# Mutations in a minibinder modelled against ribosomal protein bL17

The surface covered by the binder was largely helical and rich in arginine, lysine and histidine, with small nonpolar patches in between. It belonged to the large ribosomal subunit protein bL17 of Rhodospirillum rubrum, and the binder was a 67-residue miniprotein that met it with two helices. All structures and binding effects described here were computed and would need to be confirmed by experiment.

Target sequence: MRHGMSGRKLNRTSSHRKAMFANMAASLLKHEQIKTTLPKAKDLRPIAEKLITLGKGGTLHDRRQAHAILRDDAVVAKLFAVLGPRYKDRQGGYSRILKAGFRYGDAAPMAVIELVDRDPAAKGLDSGPTAEANDDDSEE

Starting binder: MEEMKERLDDLLVELHDIIDRLEATGKAYKRNKTEENDLKDERVFEEDERTYAEYKRLKAEIERREQ

Co-folded model of the target and the binder:
């Protein structure tokens, strides 16, 4: 018996994954460093760098797109007021991924993803899984 | 309650389709800064605002009923 996932079910699964990455991107832009699995860090990086490129552009169209992705007014404000100007003269490469060993229980390869020239004071002030997004990651 | 959660999932799919469309209209405007391309981007953004407002209302109602 073949599994019967319809295009509708596949779209919902993809959309839940996209929502996870939107939350991770917001956390990365807010704290400027987060811990996650290596595959998720690799998938997150292009999303985060696209957002920073929007912040550098600074237009109304860029803000509309960033807001639709992030859904977080405070993070969008930071993106355009702080991060865009910070990276204005850098042409790509706004983030890096550092391998961070393996998670004990399932040996998942772990990584830290961070902004280049990050503000260390942004880390960890807002609660919960601050520089680490593993609650969302580990259940997928 | 299950019907409301299915509708919420459908709205999430729609929101992500709208994000892709906003990317396309934004890029089209950057390539060719015409009033037509600006209006296309604005119309997709208006659809995003309406769809997200519905998503938020439904999500809040689901959360209220689960208390």
């Amino acid at each position: 018996m073949r599994h019967g996932m319809s295009g509708r079910k596949l779209n919902r699964t993809s959309s839940h994954r996209k929502a996870m990455f939107a939350n991770m991107a917001a956390s990365l832009l807010k704290h400027e460093q987060i811990k996650t699995t290596l595959p998720k860090a690799k998938d997150l990086r292009p999303i985060a760098e696209k957002l920073i490129t929007l912040g550098k552009g600074g237009t109304l169209h860029d803000r509309r797109q960033a807001h639709a992705i992030l859904r977080d007014d405070a993070v969008v404000a930071k993106l355009f007021a702080v991060l865009g100007p910070r990276y204005k003269d850098r042409q790509g490469g706004y983030s890096r991924i550092l391998k961070a060993g393996f998670r004990y229980g399932d040996a998942a390869p772990m990584a830290v993803i961070e902004l280049v020239d990050r503000d260390p004071a942004a880390k960890g002030l807002d609660s919960g899984p601050t520089a680490e997004a593993n609650d969302d990651d580990s259940e997928e | 309650m299950e019907e409301m959660k299915e509708r919420l999932d459908d709205l999430l799919v729609e929101l992500h389709d709208i994000i892709d469309r906003l990317e396309a209209t934004g890029k089209a405007y950057k390539r060719n800064k015409t009033e037509e391309n600006d209006l296309k981007d604005e119309r997709v953004f208006e659809e995003d605002e309406r769809t997200y407002a519905e998503y938020k209302r439904l999500k809040a109602e689901i959360e209220r009923r689960e208390q």

Each mutant was built on, and compared with, the best design up to that point, called the template.

## The central contacts of the two helices

The first mutant had methionine in place of Leu22 and asparagine in place of Glu23. In the binder's first helix, Leu22 had grazed target Arg64, Gln65 and Ala68, while Glu23 had formed a salt bridge with target Lys50 and rested on Gln65. With these mutations, interaction with the target was predicted to be strongly disfavoured. No reliable pose emerged, and the template was kept. Asparagine cannot form a salt bridge, but either mutation could have been responsible.

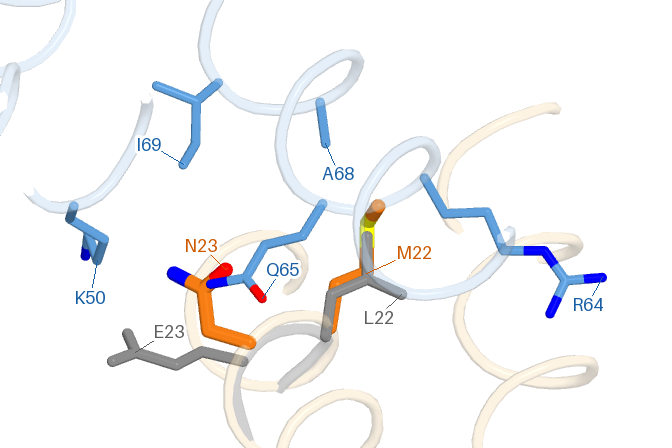
Methionine at binder position 22 and asparagine at 23, overlaid on the template's pose near target Lys50, Arg64, Gln65, Ala68 and Ile69, with old side chains gray, new ones orange and target residues blue. The close-ups each come from a single predicted structure, whose polar contacts are dashed; a bond that most other predictions lack is treated as absent in the text.

Glutamate was introduced in place of Ala28, which had no lasting target contact, together with tyrosine in place of Phe45, which lay against target Arg64 from the second helix. The predicted hold on the target was much tighter, and this mutant became the template. Tyr45 kept the Arg64 contact and added a hydrogen bond to target His67, while binder Leu22 settled against Arg64 and Gln65. The added hydroxyl was a plausible cause, although Glu28, which stayed clear of the target, could have contributed indirectly.

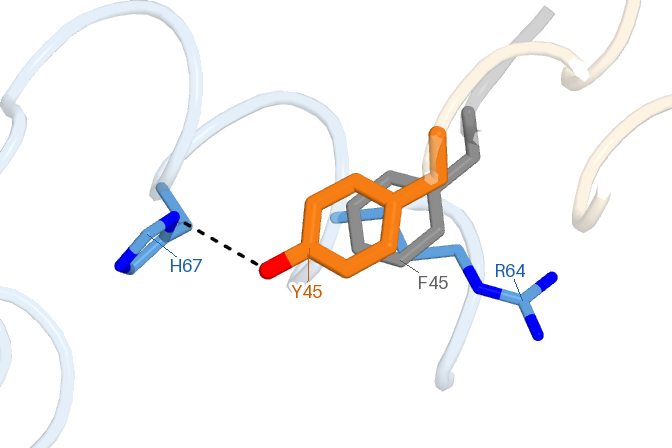
Tyrosine in place of binder Phe45, with target Arg64 and His67.

Phenylalanine was placed at binder position 16, where histidine had hydrogen-bonded to target Ser15 and lain against Ser15 and Lys18. The model indicated improved binding, and the mutation was carried forward. Phe16 covered Ser15, Lys18 and also Ala19. A nonpolar ring probably suited the alanine methyl group and the hydrocarbon stem of the lysine well enough to outweigh the lost hydrogen bond.

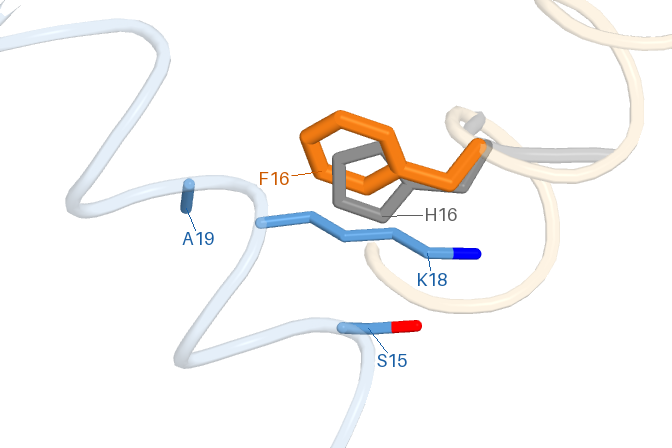
Phenylalanine in place of binder His16, with target Ser15, Lys18 and Ala19.

Another mutant combined glutamate in place of Val13, which packed against target Asn11 and Arg12, with phenylalanine in place of Tyr45, the partner of target Arg64 and His67. Through these mutations, predicted affinity fell. Glu13 made a salt bridge and a backbone hydrogen bond with Arg12, which binder Glu6 also paired with. However, the His67 hydrogen bond and the packing of binder Leu22 disappeared. This was consistent with a useful Tyr45 hydroxyl, though a cost from Glu13 could not be excluded.

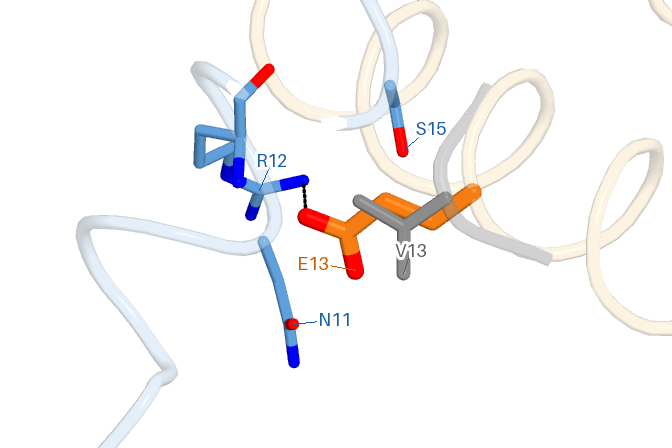
Glutamate in place of binder Val13, with target Asn11, Arg12 and Ser15.

Binder Tyr52 lay against Arg71, in a target loop. With lysine in its place, the binder was expected to bind far less strongly. Lys52 still touched Arg71 and gained a hydrogen bond to target His67. A flexible cation was probably a poor substitute for an aromatic ring beside a positively charged arginine.

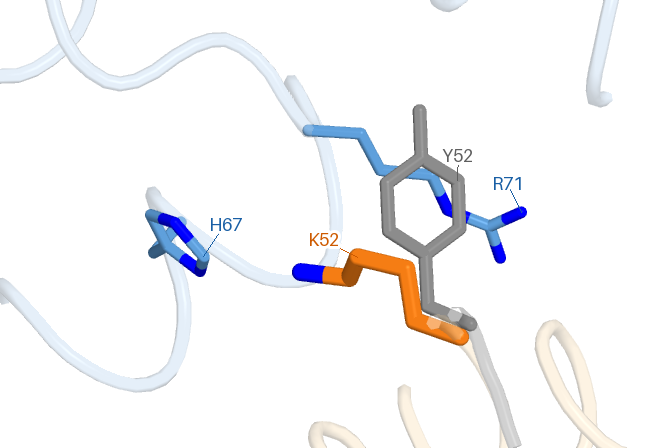
Lysine in place of binder Tyr52, with target His67 and Arg71.

Tyrosine in place of Asp20, which had no stable target contact, was paired with histidine in place of Asp41, which touched target His61 and formed a salt bridge with Arg64. Interaction was predicted to be heavily disfavoured. Tyr20 found no partner, His41 kept only His61, and the pose shifted. Binder Leu22 lost its packing and binder Asp38 its salt bridge to Arg64. The wider rearrangement may have been the cost, but it could not be assigned to one mutation.

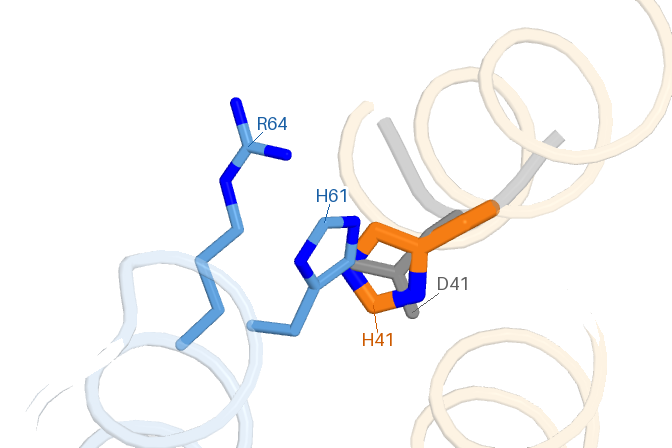
Histidine in place of binder Asp41, with target His61 and Arg64.

Methionine was tested in place of binder Ile19, which sat on target Ala68 and Ile69. The computed hold became much looser. Met19 reached only Ile69, while binder Leu12 lost target Ala19 and binder Tyr45 lost its bond to His67. The branched isoleucine probably fitted this nonpolar patch in a way that helped seat both helices.

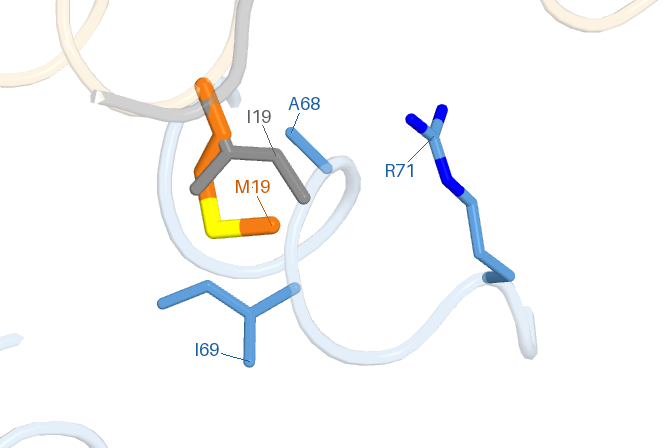
Methionine in place of binder Ile19, with target Ala68, Ile69 and Arg71.

One mutant carried isoleucine in place of Leu12, which spanned target Ser15, His16 and Ala19, and aspartate in place of Glu23, the partner of target Lys50 and Gln65. The model reported impaired binding. Asp23 preserved the salt bridge and made a backbone hydrogen bond with Gln65, whereas Ile12 touched only Ser15. Reduced packing at position 12 was a likely cause, although the shorter acid was not tested alone.

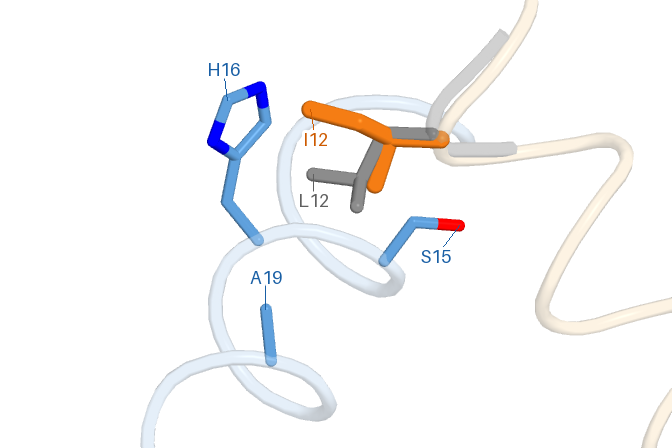
Isoleucine in place of binder Leu12, with target Ser15, His16 and Ala19.

Serine in place of Phe16 removed the binder ring that covered target Ser15, Lys18 and Ala19. Predicted affinity declined. Ser16 hydrogen-bonded to Lys18 and binder Glu6 gained a salt bridge to target Arg12, but these polar contacts apparently did not repay the lost packing.

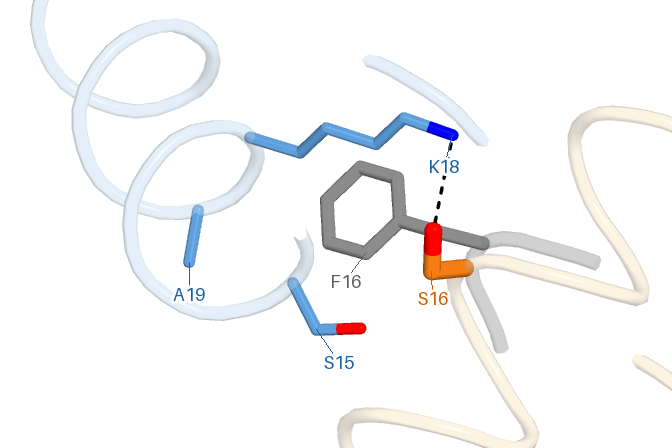
Serine in place of binder Phe16, with target Ser15, Lys18 and Ala19.

## The margins of the interface

Valine was put in place of Tyr52, the binder's ring against target Arg71. So edited, the binder was expected to bind much more weakly. Val52 still touched Arg71. Together with the lysine mutant, this suggested that a broad aromatic face mattered more than contact alone.

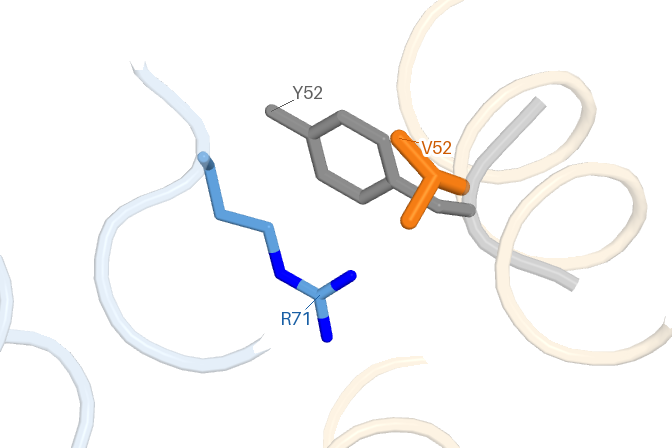
Valine in place of binder Tyr52, with target Arg71.

Binder Lys30 formed a salt bridge with Asp62, one of the few acidic residues on this target surface. With tryptophan in its place, the modelled interaction was strongly disfavoured. Trp30 made no persistent contact, the pose moved, and binder Leu22 left target Gln65. The charge pair had probably anchored this end of the binder.

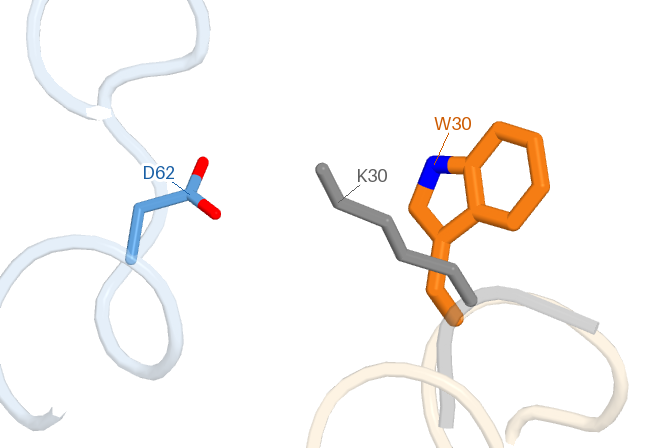
Tryptophan in place of binder Lys30, with target Asp62.

Aspartate was substituted in place of binder Glu6, which only brushed target Arg12. The predicted hold was neither appreciably tighter nor looser, and the template was retained. Asp6 formed a salt bridge with Arg12, perhaps adding little because it was exposed to solvent.

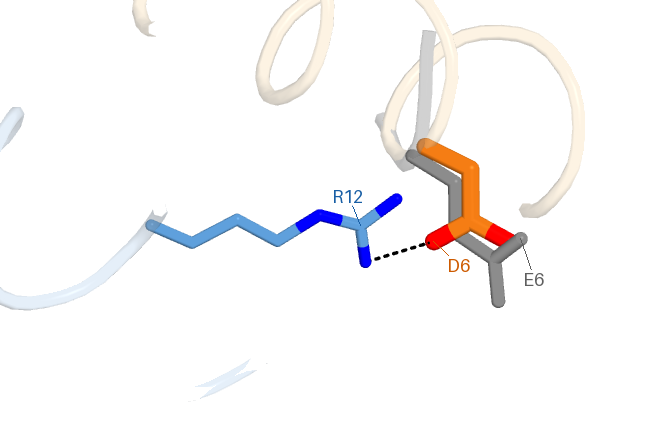
Aspartate in place of binder Glu6, with target Arg12.

Threonine was tried in place of binder Asp41, which contacted target His61 and paired with Arg64. The model gave essentially unaltered binding, and the mutation was not adopted. Thr41 kept His61, and binder Glu42 formed a salt bridge with Arg64, although binder Leu22 lost its packing and binder Asp38 its hydrogen bond to His61. A neighbouring acid could apparently stand in for Asp41.

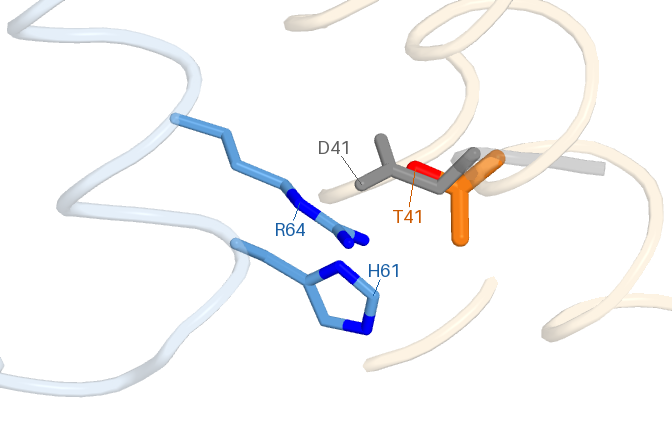
Threonine in place of binder Asp41, with target His61 and Arg64.

Tyrosine in place of Leu12, which lay on target Ser15, His16 and Ala19, was combined with tryptophan in place of Asp48, which had a salt bridge to target Arg71. Predicted affinity fell sharply. Trp48 packed against His67, Ala68 and Arg71, and binder Asp20 paired with target Lys18. However, Tyr12 lost Ser15, and binder Asp9 lost its hydrogen bond to target His16. Either large ring may have been too bulky for its site.

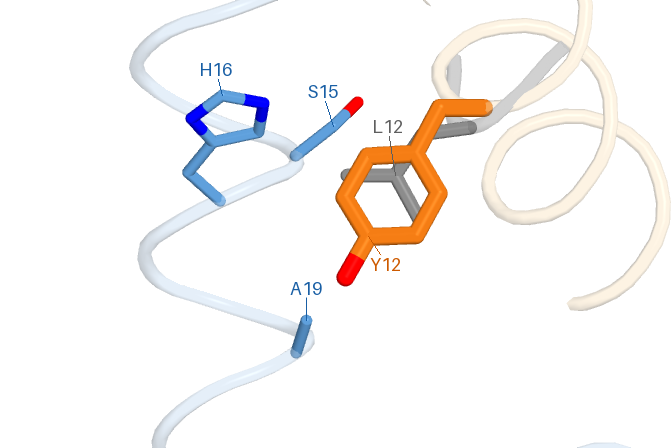
Tyrosine in place of binder Leu12, with target Ser15, His16 and Ala19.

With leucine in place of Glu6, the binder residue that skimmed target Arg12, binding was expected to be about as strong as before. Leu6 made similarly marginal contact and was not kept. Charge at this position seemed to matter little.

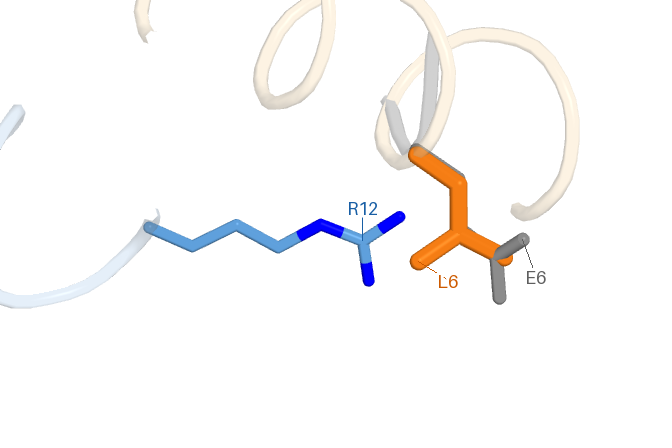
Leucine in place of binder Glu6, with target Arg12.

## The surfaces around target Arg71 and His61

Histidine was introduced in place of Asp48, the salt-bridge partner of target Arg71, along with arginine in place of Tyr55, which had no regular target contact. Interaction was predicted to be favoured, and this mutant became the template. His48 packed against target Ala68 and Arg71 and hydrogen-bonded to the latter, while binder Glu49 took up the salt bridge. Arg55 only grazed target Glu139. Added packing with charge pairing preserved was a likely explanation, though the two mutations were not separated.

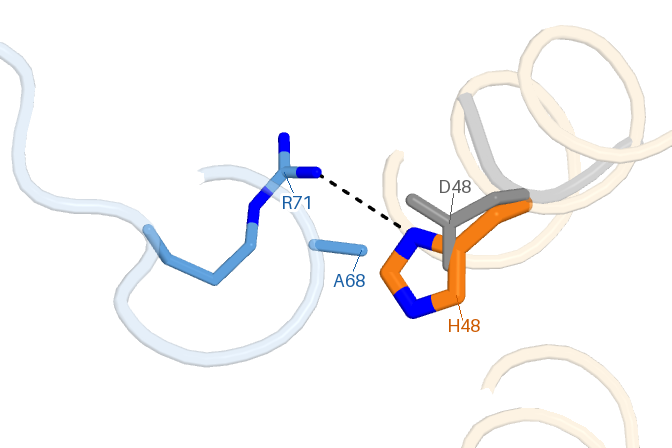
Histidine in place of binder Asp48, with target Ala68 and Arg71.

A further mutant had leucine in place of Asp41, which met target His61 and Arg64, and glutamine in place of Tyr45, which met Arg64 and His67. The computed hold was far looser. The binder could not be placed with confidence. Since threonine had been tolerated at position 41, loss of the Tyr45 ring was a reasonable suspect, but leucine may also have fitted poorly.

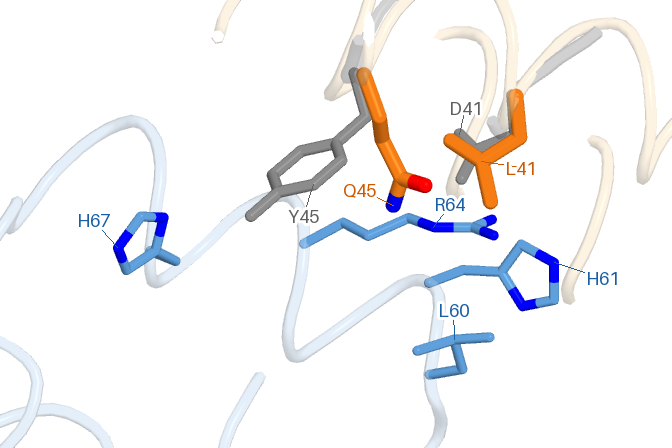
Leucine at binder position 41 and glutamine at 45, overlaid on the template's pose near target Leu60, His61, Arg64 and His67.

Leucine in place of Phe16, which covered target Ser15, Lys18 and Ala19, accompanied histidine in place of Tyr29, which rested on target His61. The model indicated severely impaired binding. Leu16 missed Ala19, and His29 had no lasting partner. New polar contacts arose from binder Ile19 (through the backbone), Asp41 and Glu42 to target Gln65, His61 and Arg64, respectively. These apparently did not offset reduced packing at one or both mutated sites.

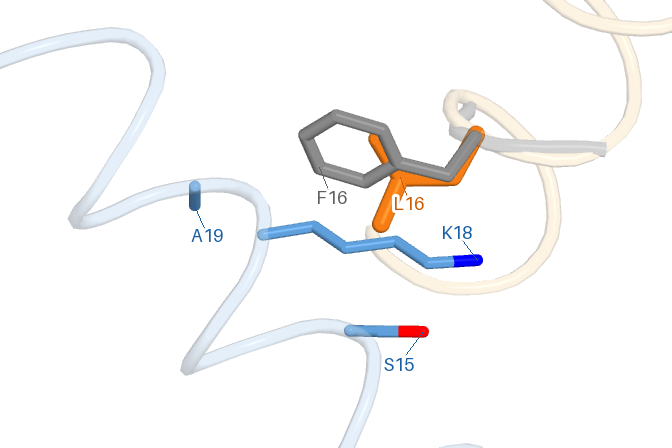
Leucine in place of binder Phe16, with target Ser15, Lys18 and Ala19.

Phenylalanine was placed at binder position 22, where leucine lay against target Gln65. Predicted affinity dropped steeply. Phe22 reached His61, Arg64 and Gln65, and binder Asp41 and Glu42 gained polar contacts with His61 and Arg64, respectively. Yet binder Tyr29 lost His61, and binder Asp38 lost both His61 and Arg64. The ring probably crowded out established contacts.

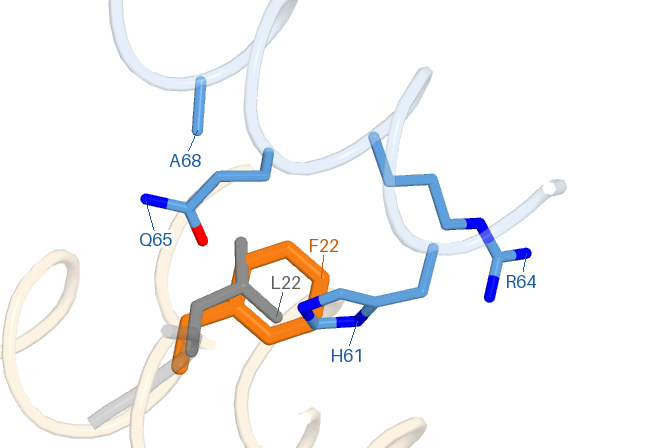
Phenylalanine in place of binder Leu22, with target His61, Arg64, Gln65 and Ala68.

## What the target surface favoured

The best design overall carried Phe16, Glu28, Tyr45, His48 and Arg55. It had a confidently modelled interface and was predicted to bind far better than the starting binder.

Final binder: MEEMKERLDDLLVELFDIIDRLEATGKEYKRNKTEENDLKDERVYEEHERTYAERKRLKAEIERREQ

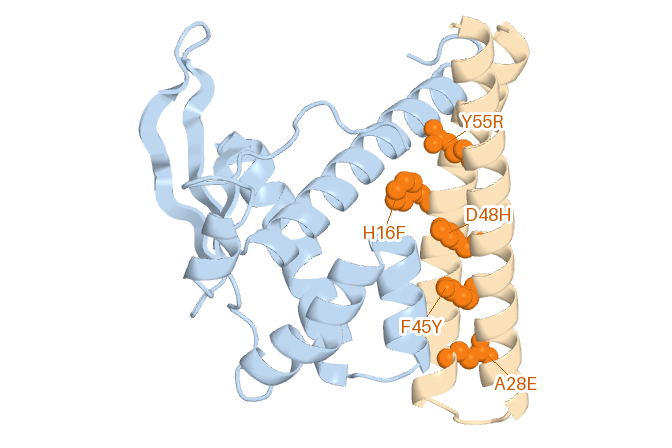
The final complex, with the target pale blue, the binder pale orange and side chains that differ from the start shown as orange spheres.

The predictions favoured aromatic binder side chains against this basic surface: Phe16 over target Lys18 and Ala19, Tyr45 against Arg64 with a hydrogen bond to His67, and Tyr52 against Arg71. Binder Ile19 suited the Ala68 and Ile69 patch, and leucine suited the confined position 22. Evidence from paired mutations, and so less certain, supported binder Leu12, Tyr29 and His48.

Among charged binder residues, the predictions favoured keeping Lys30 opposite target Asp62 and, more tentatively, Glu23 opposite Lys50. Acids faced target Arg12, Arg64 and Arg71, but position 6 tolerated aspartate or leucine, and position 41 tolerated threonine. The models argued against a bulky ring at binder position 22 or 30, methionine at 19, and giving up the ring at 16 or 52, even in exchange for a new hydrogen bond.